How does a binder grip a site where oily and charged side chains lie side by side? On this bacterial target, a dinitrogenase iron-molybdenum cofactor biosynthesis domain-containing protein, valine-rich strands meet a helix bearing glutamates and an arginine. A binder must cover the nonpolar surface without leaving those charges unsatisfied.

Target sequence: MALTHWGFIYTAAGSAAGGEVNVVDTGRCRTVLVGVGRPEEGVEAARRLVEEGVQLIELCGGFGPVWAGRVIEAIGGAVPVGTVGYGPEAVDQVHAIFS

Starting nanobody: QVQLVESGGGLVQAGGSLTLSCVASGRTLDTSAYGWFRQAPGKEREFVAAILWRAGKTNYADSVKGRFTISRDDAKNTVYLQMNSLKPEETAVYYCAAREFSLKPPSRDDYDYWGQGTQVTVSS

The predicted pose of the binder on its target:
Amino acid sequence: MALTHWGFIYTAAGSAAGGEVNVVDTGRCRTVLVGVGRPEEGVEAARRLVEEGVQLIELCGGFGPVWAGRVIEAIGGAVPVGTVGYGPEAVDQVHAIFS
Amino acid sequence: QVQLVESGGGLVQAGGSLTLSCVASGRTLDTSAYGWFRQAPGKEREFVAAILWRAGKTNYADSVKGRFTISRDDAKNTVYLQMNSLKPEETAVYYCAAREFSLKPPSRDDYDYWGQGTQVTVSS
Repeated sequence: MALTHWGFIYTAAGSAAGGEVNVVDTGRCRTVLVGVGRPEEGVEAARRLVEEGVQLIELCGGFGPVWAGRVIEAIGGAVPVGTVGYGPEAVDQVHAIFS
Repeated sequence: QVQLVESGGGLVQAGGSLTLSCVASGRTLDTSAYGWFRQAPGKEREFVAAILWRAGKTNYADSVKGRFTISRDDAKNTVYLQMNSLKPEETAVYYCAAREFSLKPPSRDDYDYWGQGTQVTVSS
């Protein structure tokens, strides 16, 4: 069993409407990177990735648990959905970045 | 930046079979789906079949279900259309088409790259 095809959805200020797509393929693993402007745009991105045949989806920390749950519901649990979270030791650093 | 070349067309009697091939080249890692379309003289081009390349999911026009099969060979970047039990009204130029992965919902008619076509003639 191997990971050969997966998607990563991230939020980034300035992303074009409808999102940005970059594909990286090592010959053994195809990675589909999807940039969206807001987490709710990640729901449709996730549907498209499932149709593309990814084995799993990972979401950047900009999604949070509420939007991760909405993504999971929208795809009916078709593939695993992972998220990024920070422990309490990073609170000050994260605050400094976003303040 | 994807090129598509069809082959395998020709003359066949009604009830006969043909296999069409479409070889994709160029930056194919960006493509998401391949399809076959056909255009008979004096008619609009119509959808025949499509395959989501990596997921393998297939979709067919109602008129060809059960008789036509779309398939792929990953190693050769080749899409096939096996056509069985051919009817005279299926005489047409058959086109291979490819669509890039997109965040927009897919549409049957929304294809980015097209081949030059291959003639299929079904005699009665």

Numbering runs sequentially along each chain, without an antibody scheme. All structures and outcomes here are computed, and none is measured. Each step changes the template, the best nanobody so far, and is compared with it. Residues belong to the binder unless assigned to the target.

Does F101->L reduce the binder's affinity for the target?

Prediction: Yes, affinity seems to decrease. F101, in CDR3, lies against the target's V21, V32, R48, L49 and E52, between strands and helix. With leucine, no reliable binding pose emerges, suggesting that the smaller side chain cannot replace the broad ring.

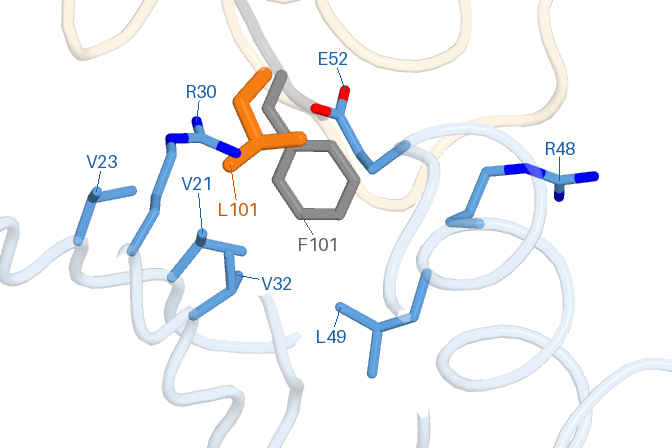
F101->L by target V21, V32 and L49, with the old side chain gray, the new one orange and target residues blue. Each close-up shows one of several predicted models, with close polar atoms joined by dashes; the description keeps to bonds found in a majority of the models.

Would the R54->K + A55->N variant bind more weakly than the template, or more strongly?

Prediction: More weakly, most likely. In CDR2, R54 rests on the target's H5 and R30 and forms a salt bridge with its E52, while A55 only grazes the target. The variant has no dependable pose. Lysine keeps the charge without arginine's flat, hydrogen-bonding tip, but either change could be responsible.

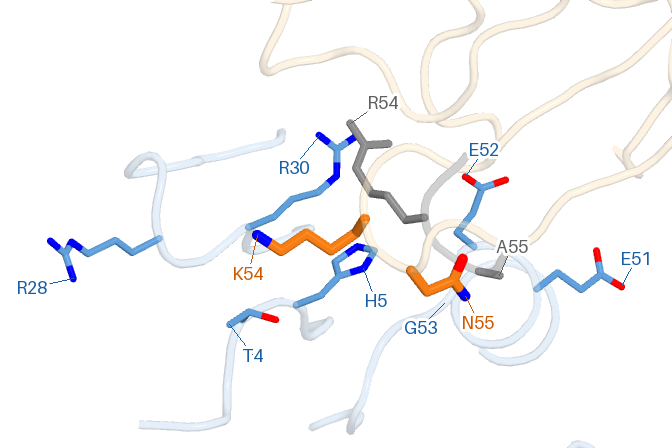
R54->K + A55->N near target H5, R30 and E52.

What is the expected affinity change for L29->Y + L103->I?

Prediction: An increase, and this becomes the template. In CDR1, residue 29 shifts its packing from the target's V23 to D25, keeping its backbone hydrogen bond to target R30. In CDR3, residue 103 trades target V21 for G18 and stays against G19, V34 and A45, a patch suited to a nonpolar side chain. L52 also settles against target E51. The two changes share the credit.

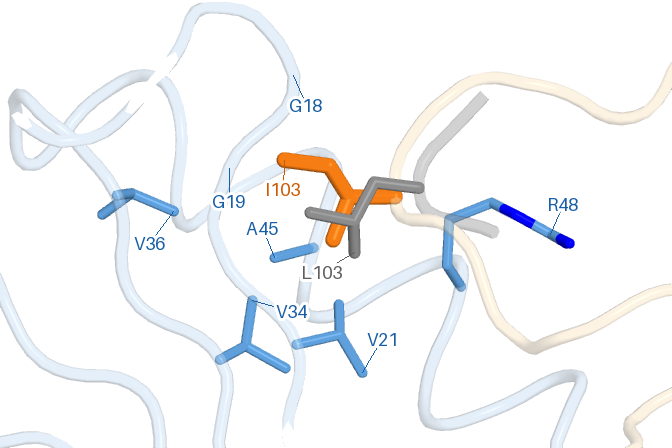
L103->I among target G18, G19, V21, V34 and A45.

With Y29->E + D30->M, is binding tightened or loosened?

Prediction: Loosened, by the look of it. Methionine reaches the target's V21 and V23, where aspartate made little contact, but residue 29 moves from target D25 back to V23. Losing the ring or bringing an acid near D25 may outweigh the added packing.

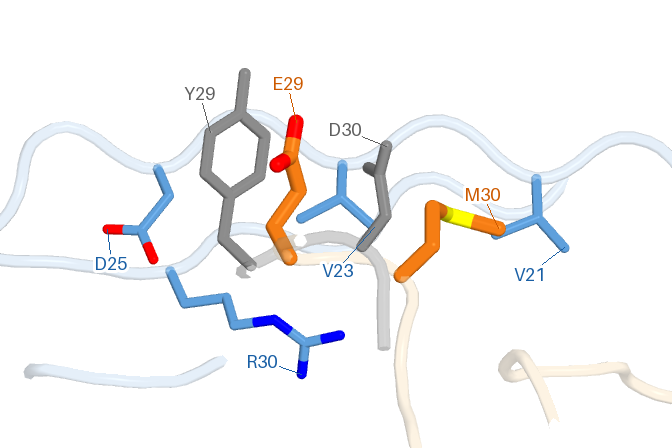
Y29->E + D30->M beside target V21, V23 and D25.

Does T31->D + P105->N lower affinity?

Prediction: Yes, apparently by a lot. T31 only brushes the target's R30 and E52, and P105 its E44 and R48, yet the variant finds no convincing pose. Such light contacts do not explain the loss; altered loop shape is one possibility.

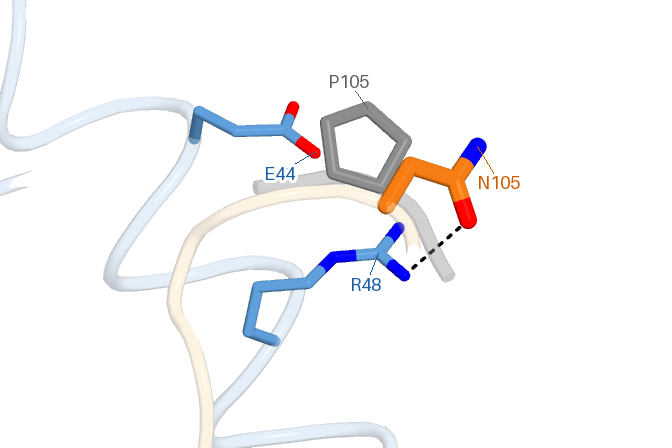
P105->N near target E44 and R48.

Would F101->Y bind more weakly than the template, or more strongly?

Prediction: Much more weakly, most likely. Only a hydroxyl is added, yet the complex can no longer be modelled with confidence. The space that phenylalanine fills beside the target's V21, V32 and L49 may be too snug and oily for it.

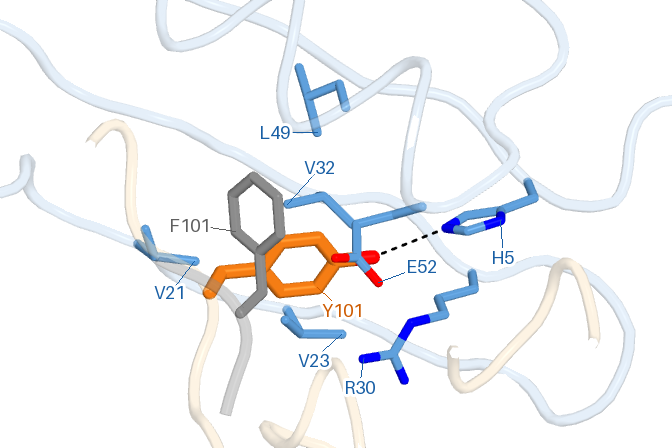
F101->Y by target V21, V32 and L49.

What affinity change is expected for F101->M?

Prediction: A decrease. Methionine keeps most of phenylalanine's contacts but loses the target's L49. Together with leucine and tyrosine, this suggests that the site prefers a flat, wholly nonpolar ring.

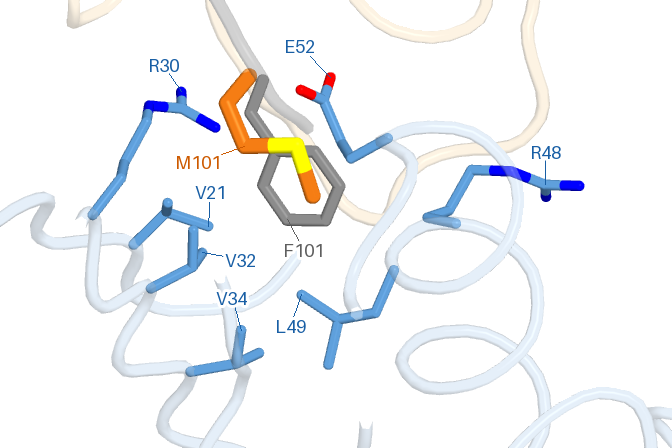
F101->M by target V21, V32, R48 and L49.

With Y29->K + D30->I, is binding tightened or loosened?

Prediction: Loosened, it appears. Lysine lies against the target's D25, as tyrosine does, but forms no salt bridge despite the opposite charge. Isoleucine, like aspartate, hardly reaches target V23 or R30. Elsewhere, R54 loses its salt bridge to target E52, which may contribute.

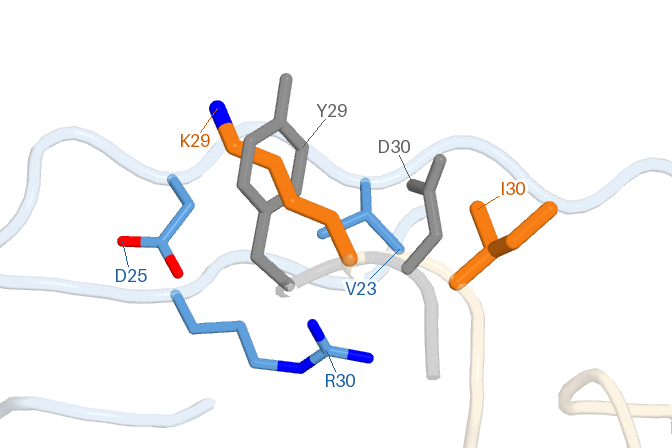
Y29->K + D30->I beside target V23, D25 and R30.

Does L52->I reduce affinity?

Prediction: No, affinity seems to increase, and the change is kept. Leucine presses on the target's E51, whereas isoleucine only skims E51 and E52. Meanwhile, T31 gains a backbone hydrogen bond to target R30, so the benefit may come indirectly, from how the loops sit.

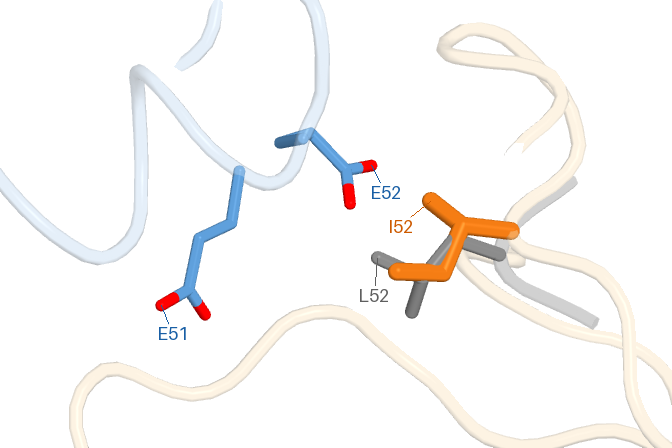
L52->I near target E51 and E52.

Would S32->E bind more weakly than the template, or more strongly?

Prediction: Far more weakly, most likely. S32, in CDR1, hydrogen-bonds to the target's E52. Glutamate gains a salt bridge with target R48 but presses its own negative charge against E52. The T31 bond to target R30 and the R54 bridge to target E52 both disappear, suggesting that the longer, acidic side chain disturbs its neighbors.

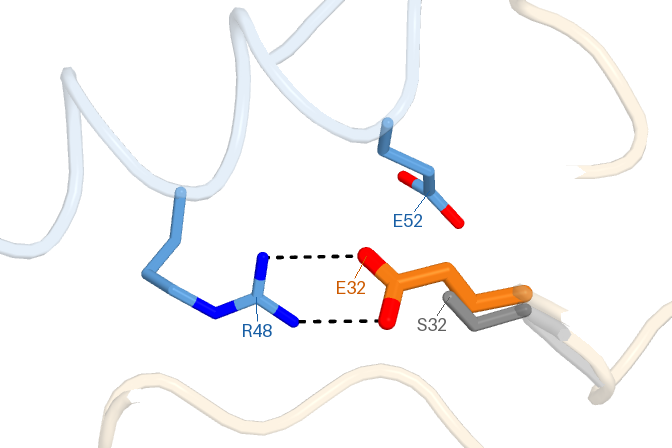
S32->E with target R48 and E52.

What is the expected affinity change for D30->L + T31->V?

Prediction: An increase, giving a new template. Leucine packs against the target's V23, which aspartate scarcely reaches, while valine gives up the backbone bond to target R30. Covering V23 with a nonpolar side chain is a plausible gain, though neither change is tried alone.

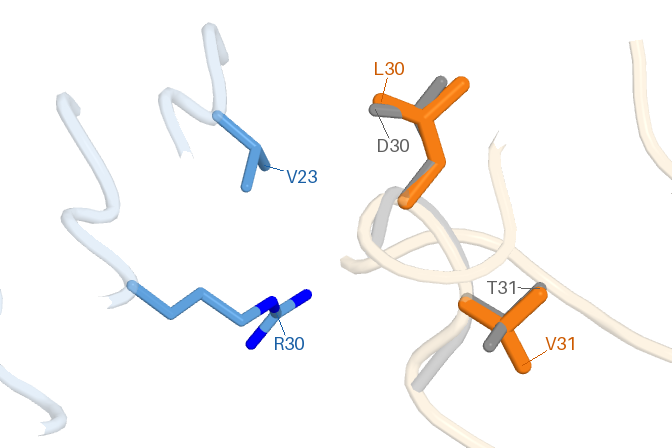
D30->L + T31->V beside target V23 and R30.

With P106->G, is binding tightened or loosened?

Prediction: Tightened, by the look of it, so glycine stays. Neither residue keeps a steady contact with the target in this template. However, the S102 backbone now hydrogen-bonds to target R48, and I103 packs against that arginine. Glycine may free CDR3 to settle around it, even though the positive R99 also comes close.

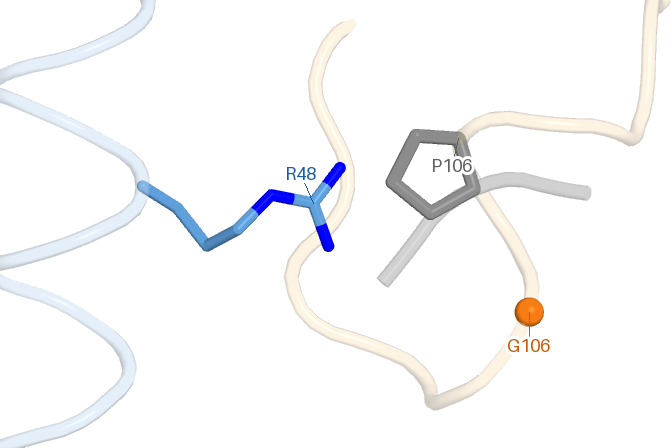
P106->G near target R48.

Does S32->K reduce affinity?

Prediction: Yes, it seems to fall sharply. Lysine might look like a natural partner for the target's E52, but serine's hydrogen bond gives way to no credible pose at all. With both charges faring badly, limited room is a likely explanation.

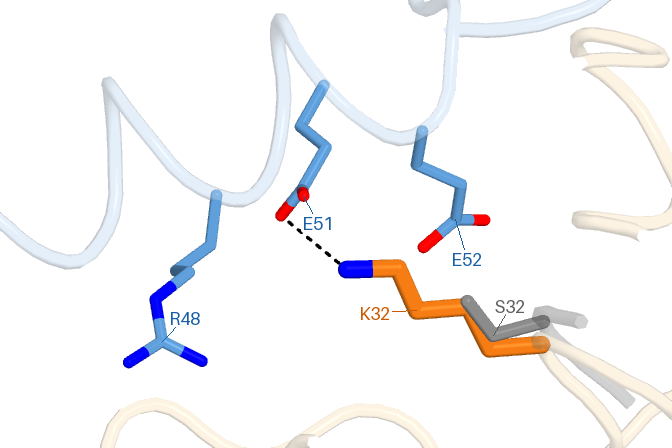
S32->K near target R48, E51 and E52.

Would L30->W + R108->Y bind more weakly than the template, or more strongly?

Prediction: Much more weakly, most likely. Tryptophan keeps the target's V23 and adds N22. In CDR3, tyrosine hydrogen-bonds to target R48 but gives up arginine's salt bridges with target E44 and E51. S102 and S107 also lose their bonds to R48. The broken polar network is the likelier cause, although tryptophan's bulk may contribute.

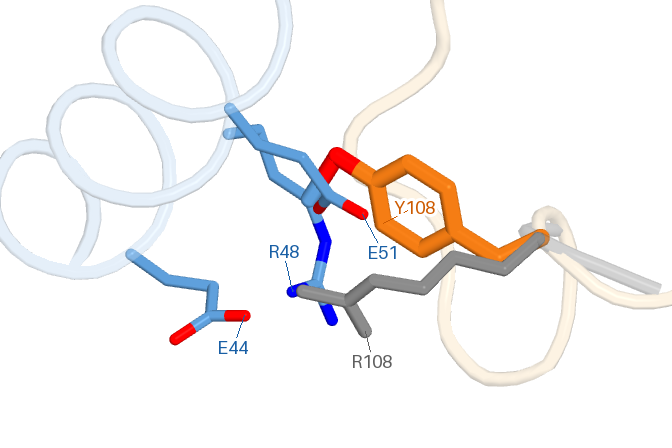
R108->Y among target E44, R48 and E51.

What affinity change is expected for I52->N?

Prediction: A large decrease. Where isoleucine makes only glancing contact, asparagine packs against the target's E51 and hydrogen-bonds to its backbone. The contacts do not explain the loss. Perhaps a nonpolar, beta-branched residue supports CDR2 best.

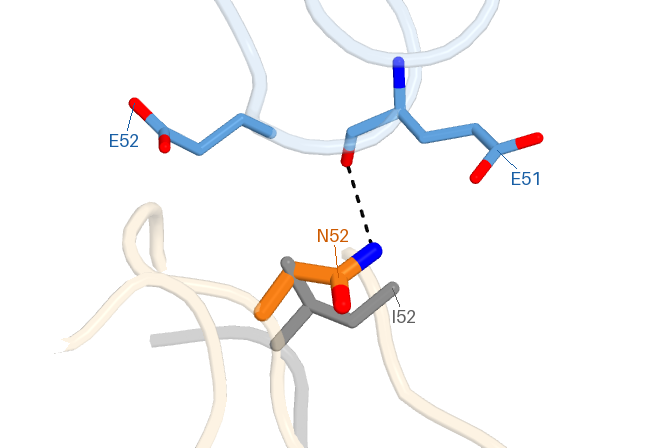
I52->N near target E51 and E52.

With S32->Y, is binding tightened or loosened?

Prediction: Greatly loosened, it seems. Tyrosine lies against the target's E51 and E52, hydrogen-bonding to the former instead of the latter. F101 loses contact with target E52, and I103 with target V34. The ring may wedge the surfaces apart, consistent with this position needing a small residue.

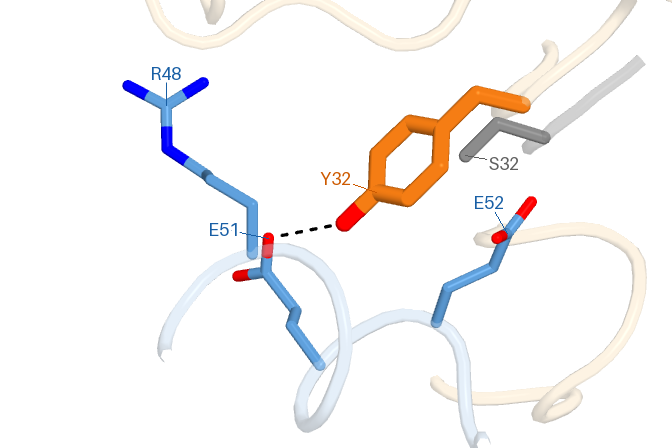
S32->Y with target R48, E51 and E52.

The best design overall carries L29->Y + D30->L + T31->V + L52->I + L103->I + P106->G. It has a confidently modelled interface and is predicted to bind far better than the starting nanobody.

Final sequence: QVQLVESGGGLVQAGGSLTLSCVASGRTYLVSAYGWFRQAPGKEREFVAAIIWRAGKTNYADSVKGRFTISRDDAKNTVYLQMNSLKPEETAVYYCAAREFSIKPGSRDDYDYWGQGTQVTVSS

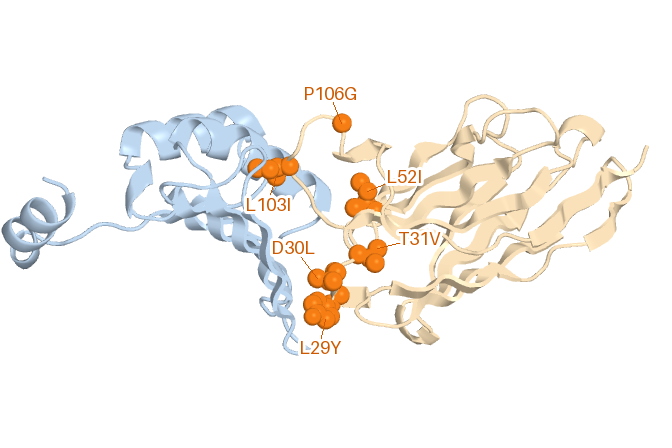
The whole final complex, with the target pale blue, the binder pale orange and side chains that differ from the start as orange spheres.

So what does this target want from a binder? The predictions favor a nonpolar center: phenylalanine at 101 against the target's V21, V32 and L49, with isoleucine at 103 over its G18, V34 and A45. At the edge, they favor tyrosine at 29 and leucine at 30 covering target V23 and D25, alongside valine at 31. The support for 29, 30, 31 and 103 comes only from paired changes.

Around the helix, the predictions favor a small serine at 32 bonded to target E52 and, more tentatively, arginine at 108 bridging target E44 and E51. Arginine at 54 rests on target H5 and R30, though its original salt bridge is absent from the final model. Isoleucine at 52 and glycine at 106 seem to help by shaping the loops, with S102 and S107 bonded to target R48.

They argue against long or bulky side chains at 32 whatever the charge, a hydroxyl or a lost ring at 101, asparagine at 52, and gaining a new contact at the cost of established ones nearby.